# Shaping a minibinder against an Asgard Roadblock/LAMTOR2 protein

The target was a Roadblock/LAMTOR2 domain-containing protein from the Asgard archaea, possibly a single domain of a longer chain. Its site was a largely hydrophobic helical surface, bordered by loops and charged side chains.

Target sequence: MSSHLDPAKEKELVELLMGLTNYADLDAIAVVSKQGVKLAYFATEDSEADPDLMAAVSAALLMTGDMAASKLELSDLYEVVVRGKDGFVVLSHAGEFLLMGSAKDLTSMGLAVTQMRKYAKEVGELLGQ

Starting binder, 81 residues: SEEERRKVKQALAVATNLAKVVRRKVAKKGNKAKVAAVDKIFAEIKEANQITDNLGGGEFLKYVTPESVAAIVLRLYALLQ

Predicted complex (target, then binder):
């Protein structure tokens, strides 16, 4: 299936992503191909993120996370969390894509991690798959 | 070994897209040495793709593995600094 979504699926995807963003108080959320190409991106107005960089880095992190989980015999990878002094990024597989969520406020990190698998599954199902 | 070939091809695609973004950023900063380093990495990725496409069975794994591609990713990260 092409990386370009039809408008109806784009609208449904945005609504799903807004749901997670509002629930977990995220500053940014993205759907990215497993190869690191941005499919959808939603961020607050004061976000300083570079969406293309975030997409490419997210795919690379998830790839190496998959390798680490395999080598360490942790079975299927659920998520990769990058937590720094001034924010966090949570990454998970979403079918043939990946879901990325981020925020500068660390207080919501646990909620974001907890909800990531549910929303990533829904995103993967919406996109077909 | 076709599953492993698929995983390596996917990893090479990840590295390619990261390299494109890295090249843009280091070129914008005017760092010609880093641009040249990224272009060398592009050549390495091209060769790795050719090996992965052209050697049958598991033979390509003697030359290209997910680990060797992860090393390319780490080199790209270092150029972002």
């Amino acid at each position: 299936m092409s990386s370009h979504l039809d408008p109806a699926k784009e609208k449904e995807l945005v609504e799903l992503l807004m749901g997670l963003t509002n629930y977990a108080d995220l500053d940014a959320i993205a759907v990215v191909s497993k190869q690191g190409v941005k499919l959808a991106y939603f961020a607050t107005e004061d976000s300083e993120a570079d969406p293309d960089l975030m997409a490419a880095v997210s795919a690379a992190l998830l790839m190496t996370g998959d390798m680490a989980a395999s080598k360490l015999e942790l079975s299927d990878l659920y998520e990769v969390v990058v937590r720094g002094k001034d924010g966090f990024v949570v990454l998970s597989h979403a079918g043939e894509f990946l879901l990325m969520g981020s925020a500068k406020d660390l207080t919501s990190m646990g909620l974001a991690v907890t909800q990531m698998r549910k929303y990533a599954k829904e995103v993967g199902e919406l996109l077909g798959q | 070994s076709e599953e492993e070939r698929r995983k390596v091809k996917q990893a090479l695609a990840v590295a390619t897209n990261l390299a494109k973004v890295v090249r843009r950023k280091v070129a914008k900063k005017g760092n010609k040495a880093k641009v040249a380093a990224v272009d060398k990495i592009f050549a390495e990725i091209k060769e790795a793709n050719q090996i992965t496409d052209n050697l049958g069975g598991g033979e390509f794994l003697k030359y290209v593995t997910p680990e060797s591609v992860a090393a390319i990713v780490l080199r790209l990260y270092a150029l972002l600094q």

The binder's helix 1 ran from target loop residues K34 and Q35, across A56 and A60, to the acidic D50 and D52. Its helix 4 met target L53, V57, M67 and K71. Each variant was made from the best design so far, called the parent, and compared with it. All structures and outcomes were computed rather than measured, and real binding may differ.

## 1. R24H

With R24H, affinity for the target was predicted to stay about the same. Binder R24, in helix 1, had formed a salt bridge with target D52, whereas histidine made no lasting contact. That bridge apparently contributed little, as is common for ion pairs exposed to water. The parent was retained.

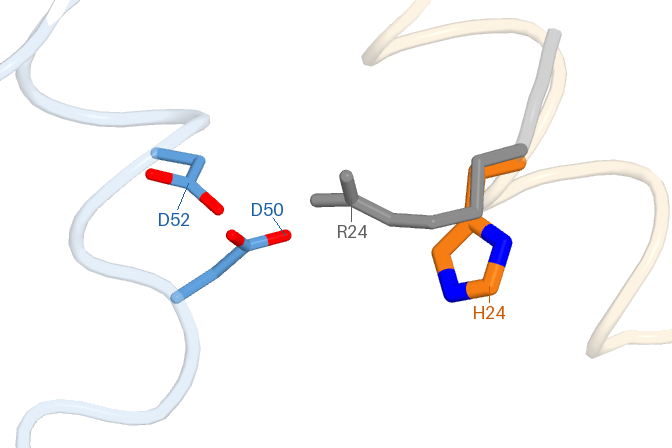
R24H near target D50 and D52, with the old side chain gray, the new one orange and target residues blue. In every panel, a dashed line is a polar contact in that particular model; the text counts only contacts that most of the models share.

## 2. V14G+E67K

The V14G+E67K variant was predicted to engage the target far less strongly than the parent. Binder V14 had nestled among target Q35, A59, A60 and M63, while E67 touched target M67 and paired with K71. The variant could not be placed reliably and was dropped. Lost packing, a helix loosened by glycine, or repulsion between lysines could each have contributed.

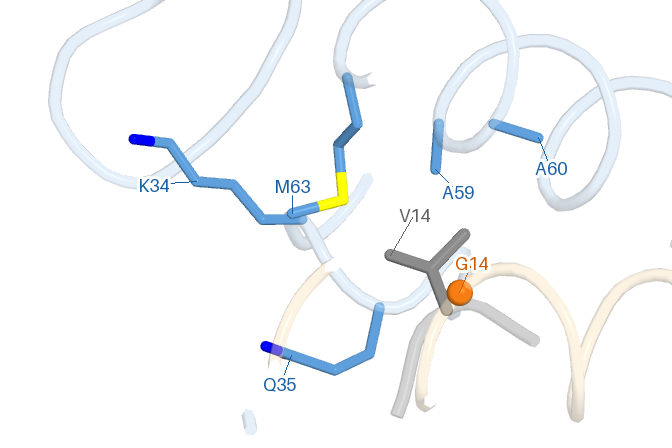
V14G with target K34, Q35, A59, A60 and M63.

## 3. P66E+A78L

After P66E+A78L, the binder was expected to hold on about as tightly as the parent, which stayed in place. In helix 4, position 66 rested against target M67 as either proline or glutamate. Position 78 had no consistent contact before or after, so the added hydrophobic bulk seemed to go unused.

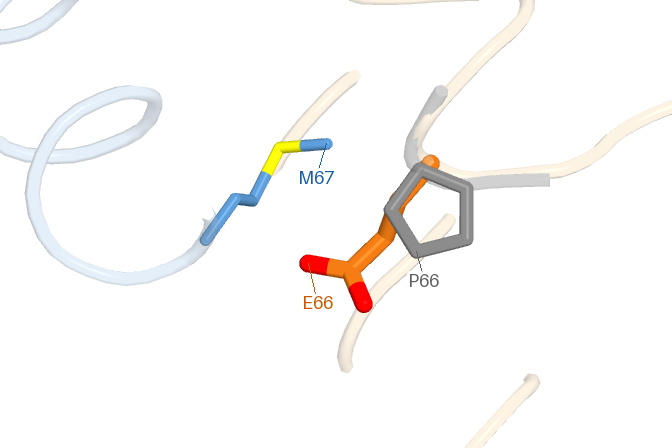
P66E beside target M67.

## 4. N17W+L80M

With N17W+L80M, predicted affinity decreased, and neither swap was kept. Binder N17 had hydrogen-bonded to the backbone of target Q35, and binder L80 had leaned on target L53. No dependable arrangement emerged for the variant. Replacing a small amide with a bulky indole may have disrupted the loop contact, but the methionine could not be cleared of blame.

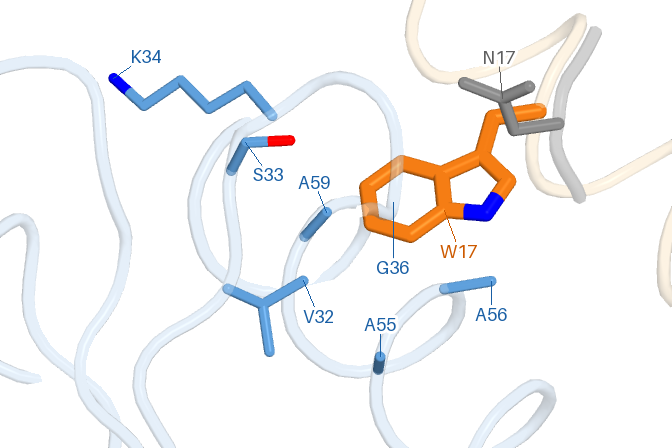
N17W with target V32, S33, K34, G36, A55, A56 and A59.

## 5. Q10Y+P66M

The Q10Y+P66M variant engaged the target more strongly than the parent in the prediction, and became the new parent. Binder Q10 in helix 1 had touched target K34; tyrosine kept that contact and also reached target M63. Binder M66 lay against target M67, as proline had. Both an aromatic ring and a flexible nonpolar chain can suit a methionine surface, so either swap could have helped.

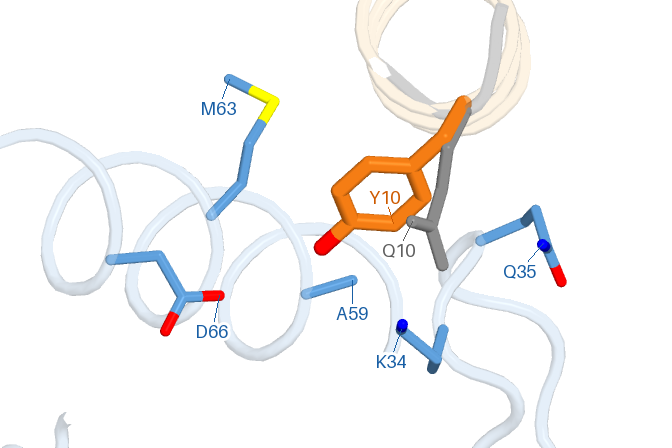
Q10Y with target K34, Q35, A59, M63 and D66.

## 6. Y10F

After Y10F, the binder was modelled as holding on more loosely, so tyrosine stayed. Phenylalanine still met target K34 but contacted Q35 in place of M63. Since only a hydroxyl had been removed, that group may have helped orient the ring toward M63, although no hydrogen bond was identified for it.

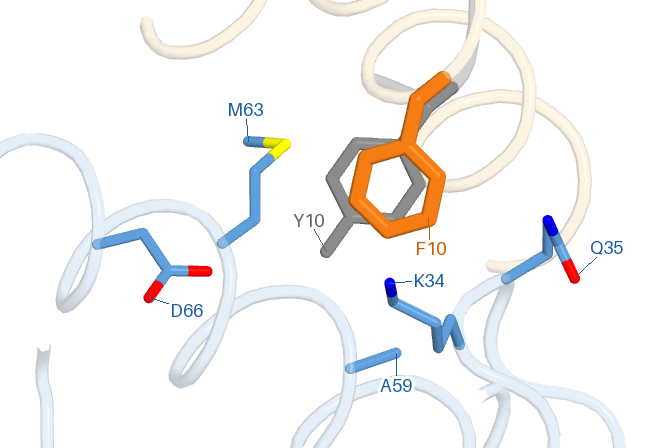
Y10F with target K34, Q35, A59, M63 and D66.

## 7. L80Y

With L80Y, affinity was predicted to fall, and leucine was retained. Either side chain at this helix 4 position touched target L53, but with tyrosine present, binder K25 lost its own contact with L53. The larger ring may have disturbed the way the binder's helices shared that residue.

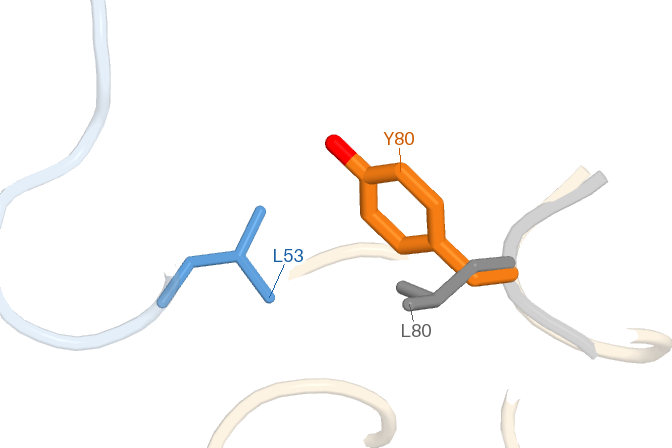
L80Y beside target L53.

## 8. Y77F

The Y77F variant was predicted to engage the target far more strongly, and was carried forward. Binder Y77 in helix 4 had contacted target V57; phenylalanine extended this to A60 and L61, and binder L18 now reached target V57 too. A hydroxyl is costly to bury without a partner, so its removal probably let the ring settle into this nonpolar patch. The same swap had been unfavorable at position 10, in more polar surroundings.

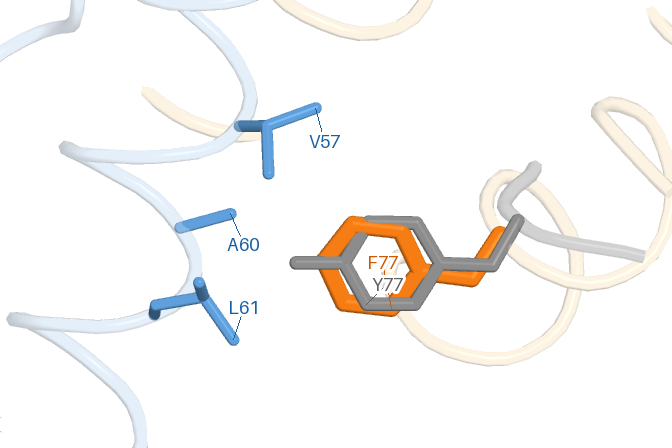
Y77F with target V57, A60 and L61.

## 9. M66L+A70V

After M66L+A70V, the binder was expected to hold on far more loosely, and the pair was rejected. Both helix 4 positions still touched target M67, so the contacts did not explain the loss. Branched side chains may have fitted poorly there, but the swaps were not tested separately.

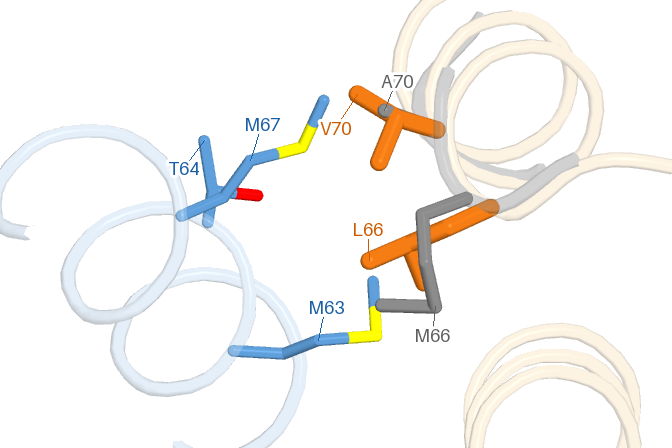
M66L+A70V with target M63, T64 and M67.

## 10. L18Y

With L18Y, predicted affinity dropped sharply, and the parent stood. Binder L18 in helix 1 had covered target A56 and V57, and tyrosine also reached A60. Binder N17 gained a hydrogen bond to the backbone of target G36, while binder V21 lost touch with target D52. The added contacts probably could not repay the cost of forcing a large, polar-tipped ring into a nonpolar space.

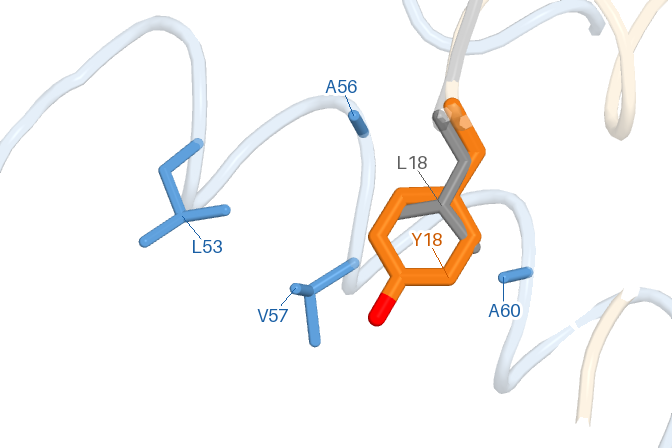
L18Y with target L53, A56, V57 and A60.

## 11. E67D

The E67D variant was computed to engage the target about as strongly as the parent, and was not adopted. The shorter aspartate no longer lay against target K71 but preserved the salt bridge to it, and binder R24 gained a bridge to target D50. At position 67, charge seemed to matter more than length.

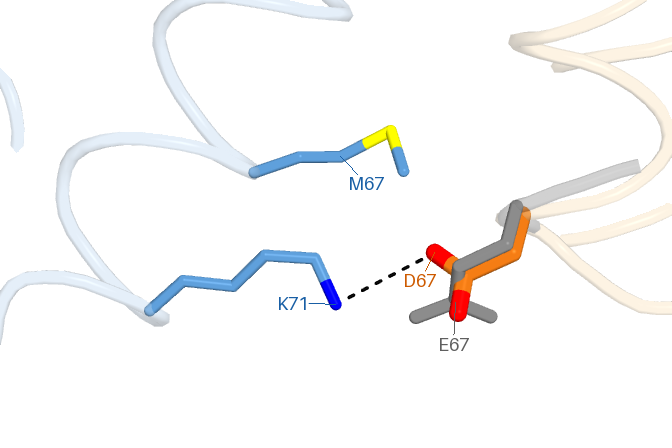
E67D with target M67 and K71.

## 12. A11V

After A11V, the modelled hold on the target was far looser, so alanine remained. This helix 1 position touched target M63 in both designs, leaving no clear explanation in the contacts. Valine branches close to the backbone and favors helices less than alanine does, so crowding or helix strain was plausible.

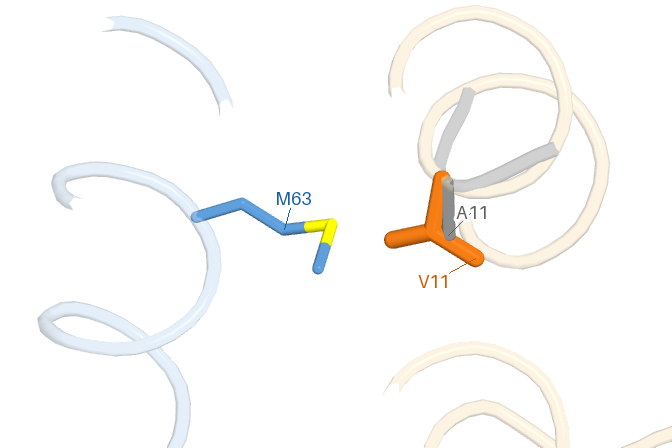
A11V beside target M63.

## 13. L18A

With L18A, affinity was predicted to decrease greatly, and the swap was discarded. Alanine only grazed target A56 and no longer reached V57. Binder F77 exchanged target L61 for A56, and binder N17 gained a hydrogen bond to the backbone of target G36. Removing the leucine probably left a hollow that these adjustments could not make up for.

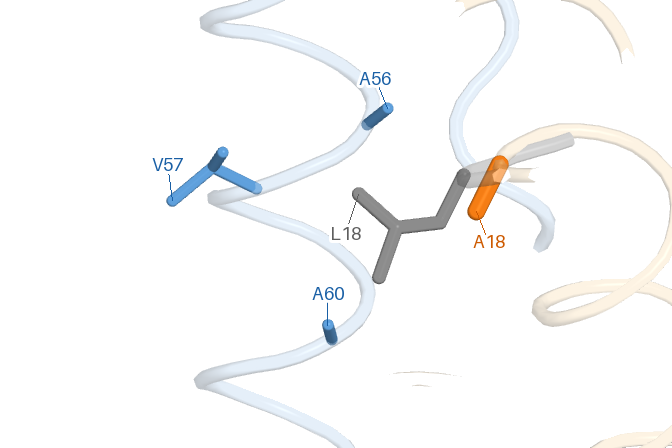
L18A with target A56, V57 and A60.

## 14. V21A

The V21A variant was predicted to engage the target more strongly, and became the parent. Binder V21 in helix 1 had touched target D52, L53 and A56; alanine retained only L53, and binder R24 lost its salt bridge to target D52. These losses did not account for the gain. Perhaps the smaller, helix-favoring residue eased crowding beside the target's acidic edge.

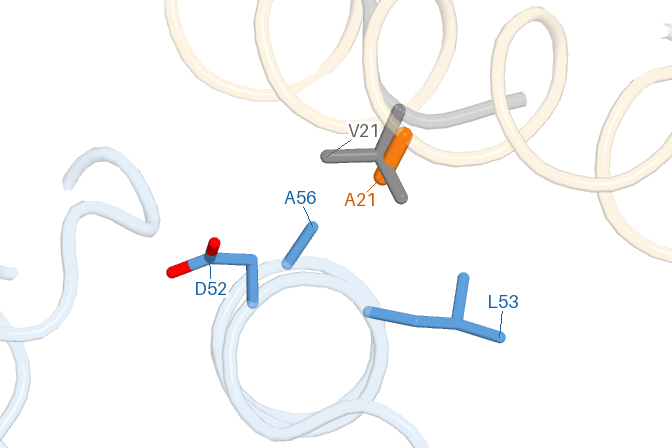
V21A with target D52, L53 and A56.

## 15. E67Q+V73A

After E67Q+V73A, the binder was expected to hold on far more loosely, and neither swap survived. Glutamine stayed against target M67 but lost the packing and salt bridge with K71. Binder V73 in helix 4 had brushed target A60 and M63, whereas alanine made no stable contact. The missing charge, the reduced nonpolar bulk, or both could have been responsible.

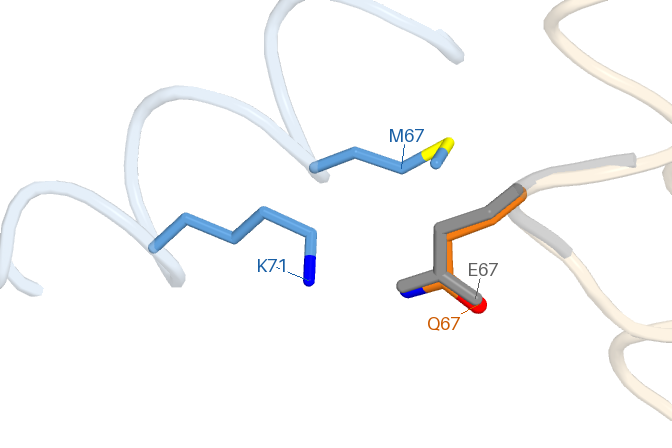
E67Q with target M67 and K71.

## 16. L18A

With L18A, now made in the parent carrying A21, predicted affinity again fell steeply, and leucine was kept. Alanine merely skimmed target A56, binder A11 lost target M63, and binder F77 lost target L61. Binder R24 regained its bridge to target D52, but this peripheral pairing appeared to be no substitute for central hydrophobic packing.

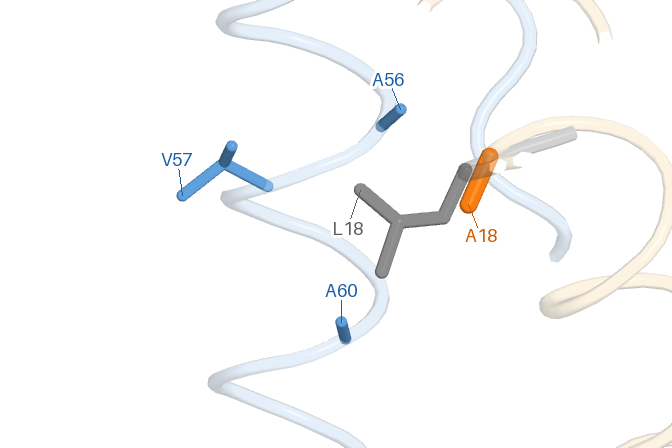
L18A with target A56, V57 and A60.

## 17. A21K+E67I

The A21K+E67I variant was predicted to engage the target far less strongly, and was set aside. Its placement was too uncertain to assign contacts. Lysine put a long, charged chain where alanine had met target L53, while isoleucine removed the acidic partner of target K71. Either change could have been damaging.

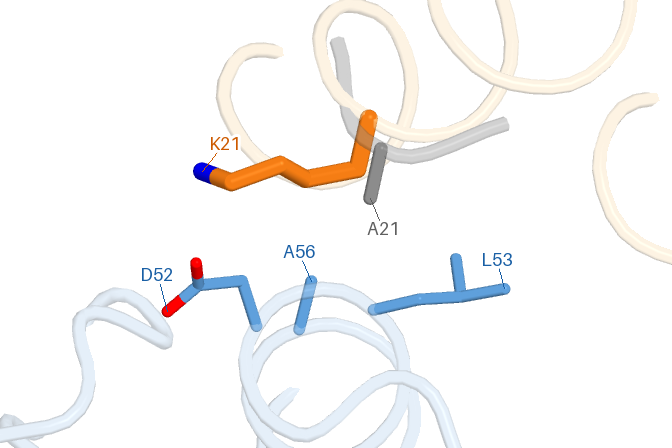
A21K with target D52, L53 and A56.

## 18. E67I

After E67I alone, the binder was modelled as holding on more loosely, so glutamate stayed. Isoleucine maintained contact with neither target M67 nor K71, supporting the value of an acid here. The loss was milder than with A21K+E67I, suggesting that the lysine had done harm of its own.

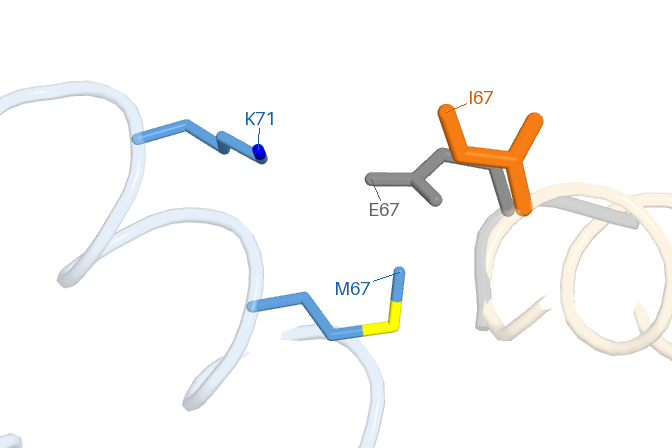
E67I with target M67 and K71.

## 19. L18K+R24E

With L18K+R24E, computed affinity decreased greatly, and the parent was unchanged. No trustworthy bound arrangement was obtained. In the parent's geometry, lysine would have buried a charge against target A56 and V57, and glutamate would have faced the like-charged target D50, with which binder R24 had paired. Their separate effects remained unknown.

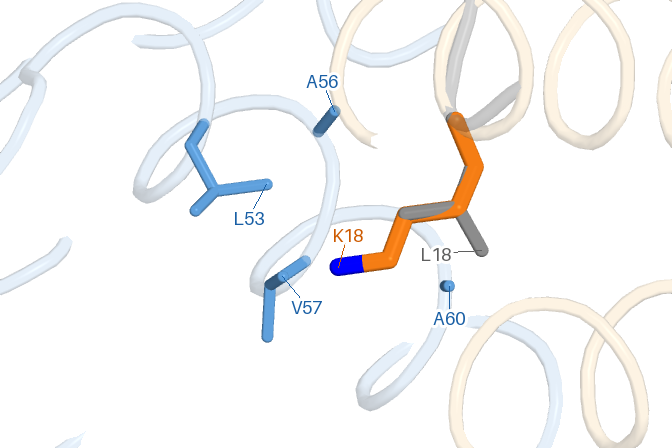
L18K laid onto the earlier design's pose, with target L53, A56, V57 and A60.

## The final design

The best design carried Q10Y+V21A+P66M+Y77F. It was predicted to bind far better than the starting binder, with a confidently modelled interface.

Final sequence: SEEERRKVKYALAVATNLAKAVRRKVAKKGNKAKVAAVDKIFAEIKEANQITDNLGGGEFLKYVTMESVAAIVLRLFALLQ

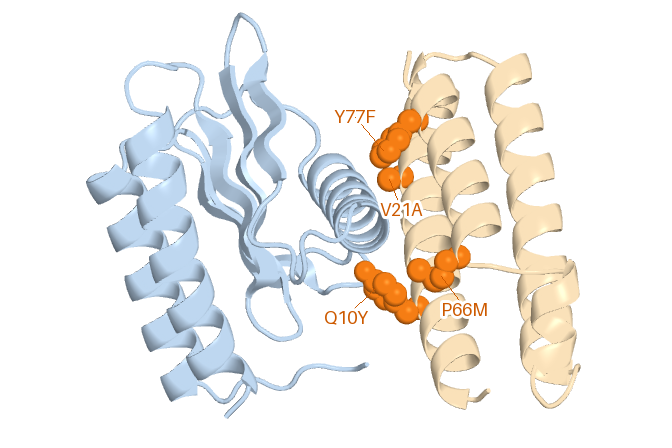
The final complex, with the target pale blue, the binder pale orange and side chains that differ from the start as orange spheres.

## What this target wants from a binder

The predictions favored a closely fitted hydrophobic center: binder V14 against target A59, A60 and M63, binder L18 against target A56 and V57, and binder F77 against target V57, A60 and L61. Position 18 preferred leucine to both smaller alanine and larger tyrosine, and position 77 preferred a ring without a hydroxyl. Nearby, alanine outperformed valine at binder positions 11 and 21, and leucine outperformed tyrosine at 80. Binder M66 and A70 covered target M67, although their individual contributions were unresolved.

Around that center, the predictions favored binder Y10 spanning target K34 and M63, and an acid at binder position 67 facing target K71. Binder N17 retained its hydrogen bond to the backbone of target Q35, while the bridge from binder R24 to target D52 appeared dispensable. They argued against hollowing out the center, placing polar groups in it, adding bulk at the alanine contacts, or removing the negative charge opposite target K71.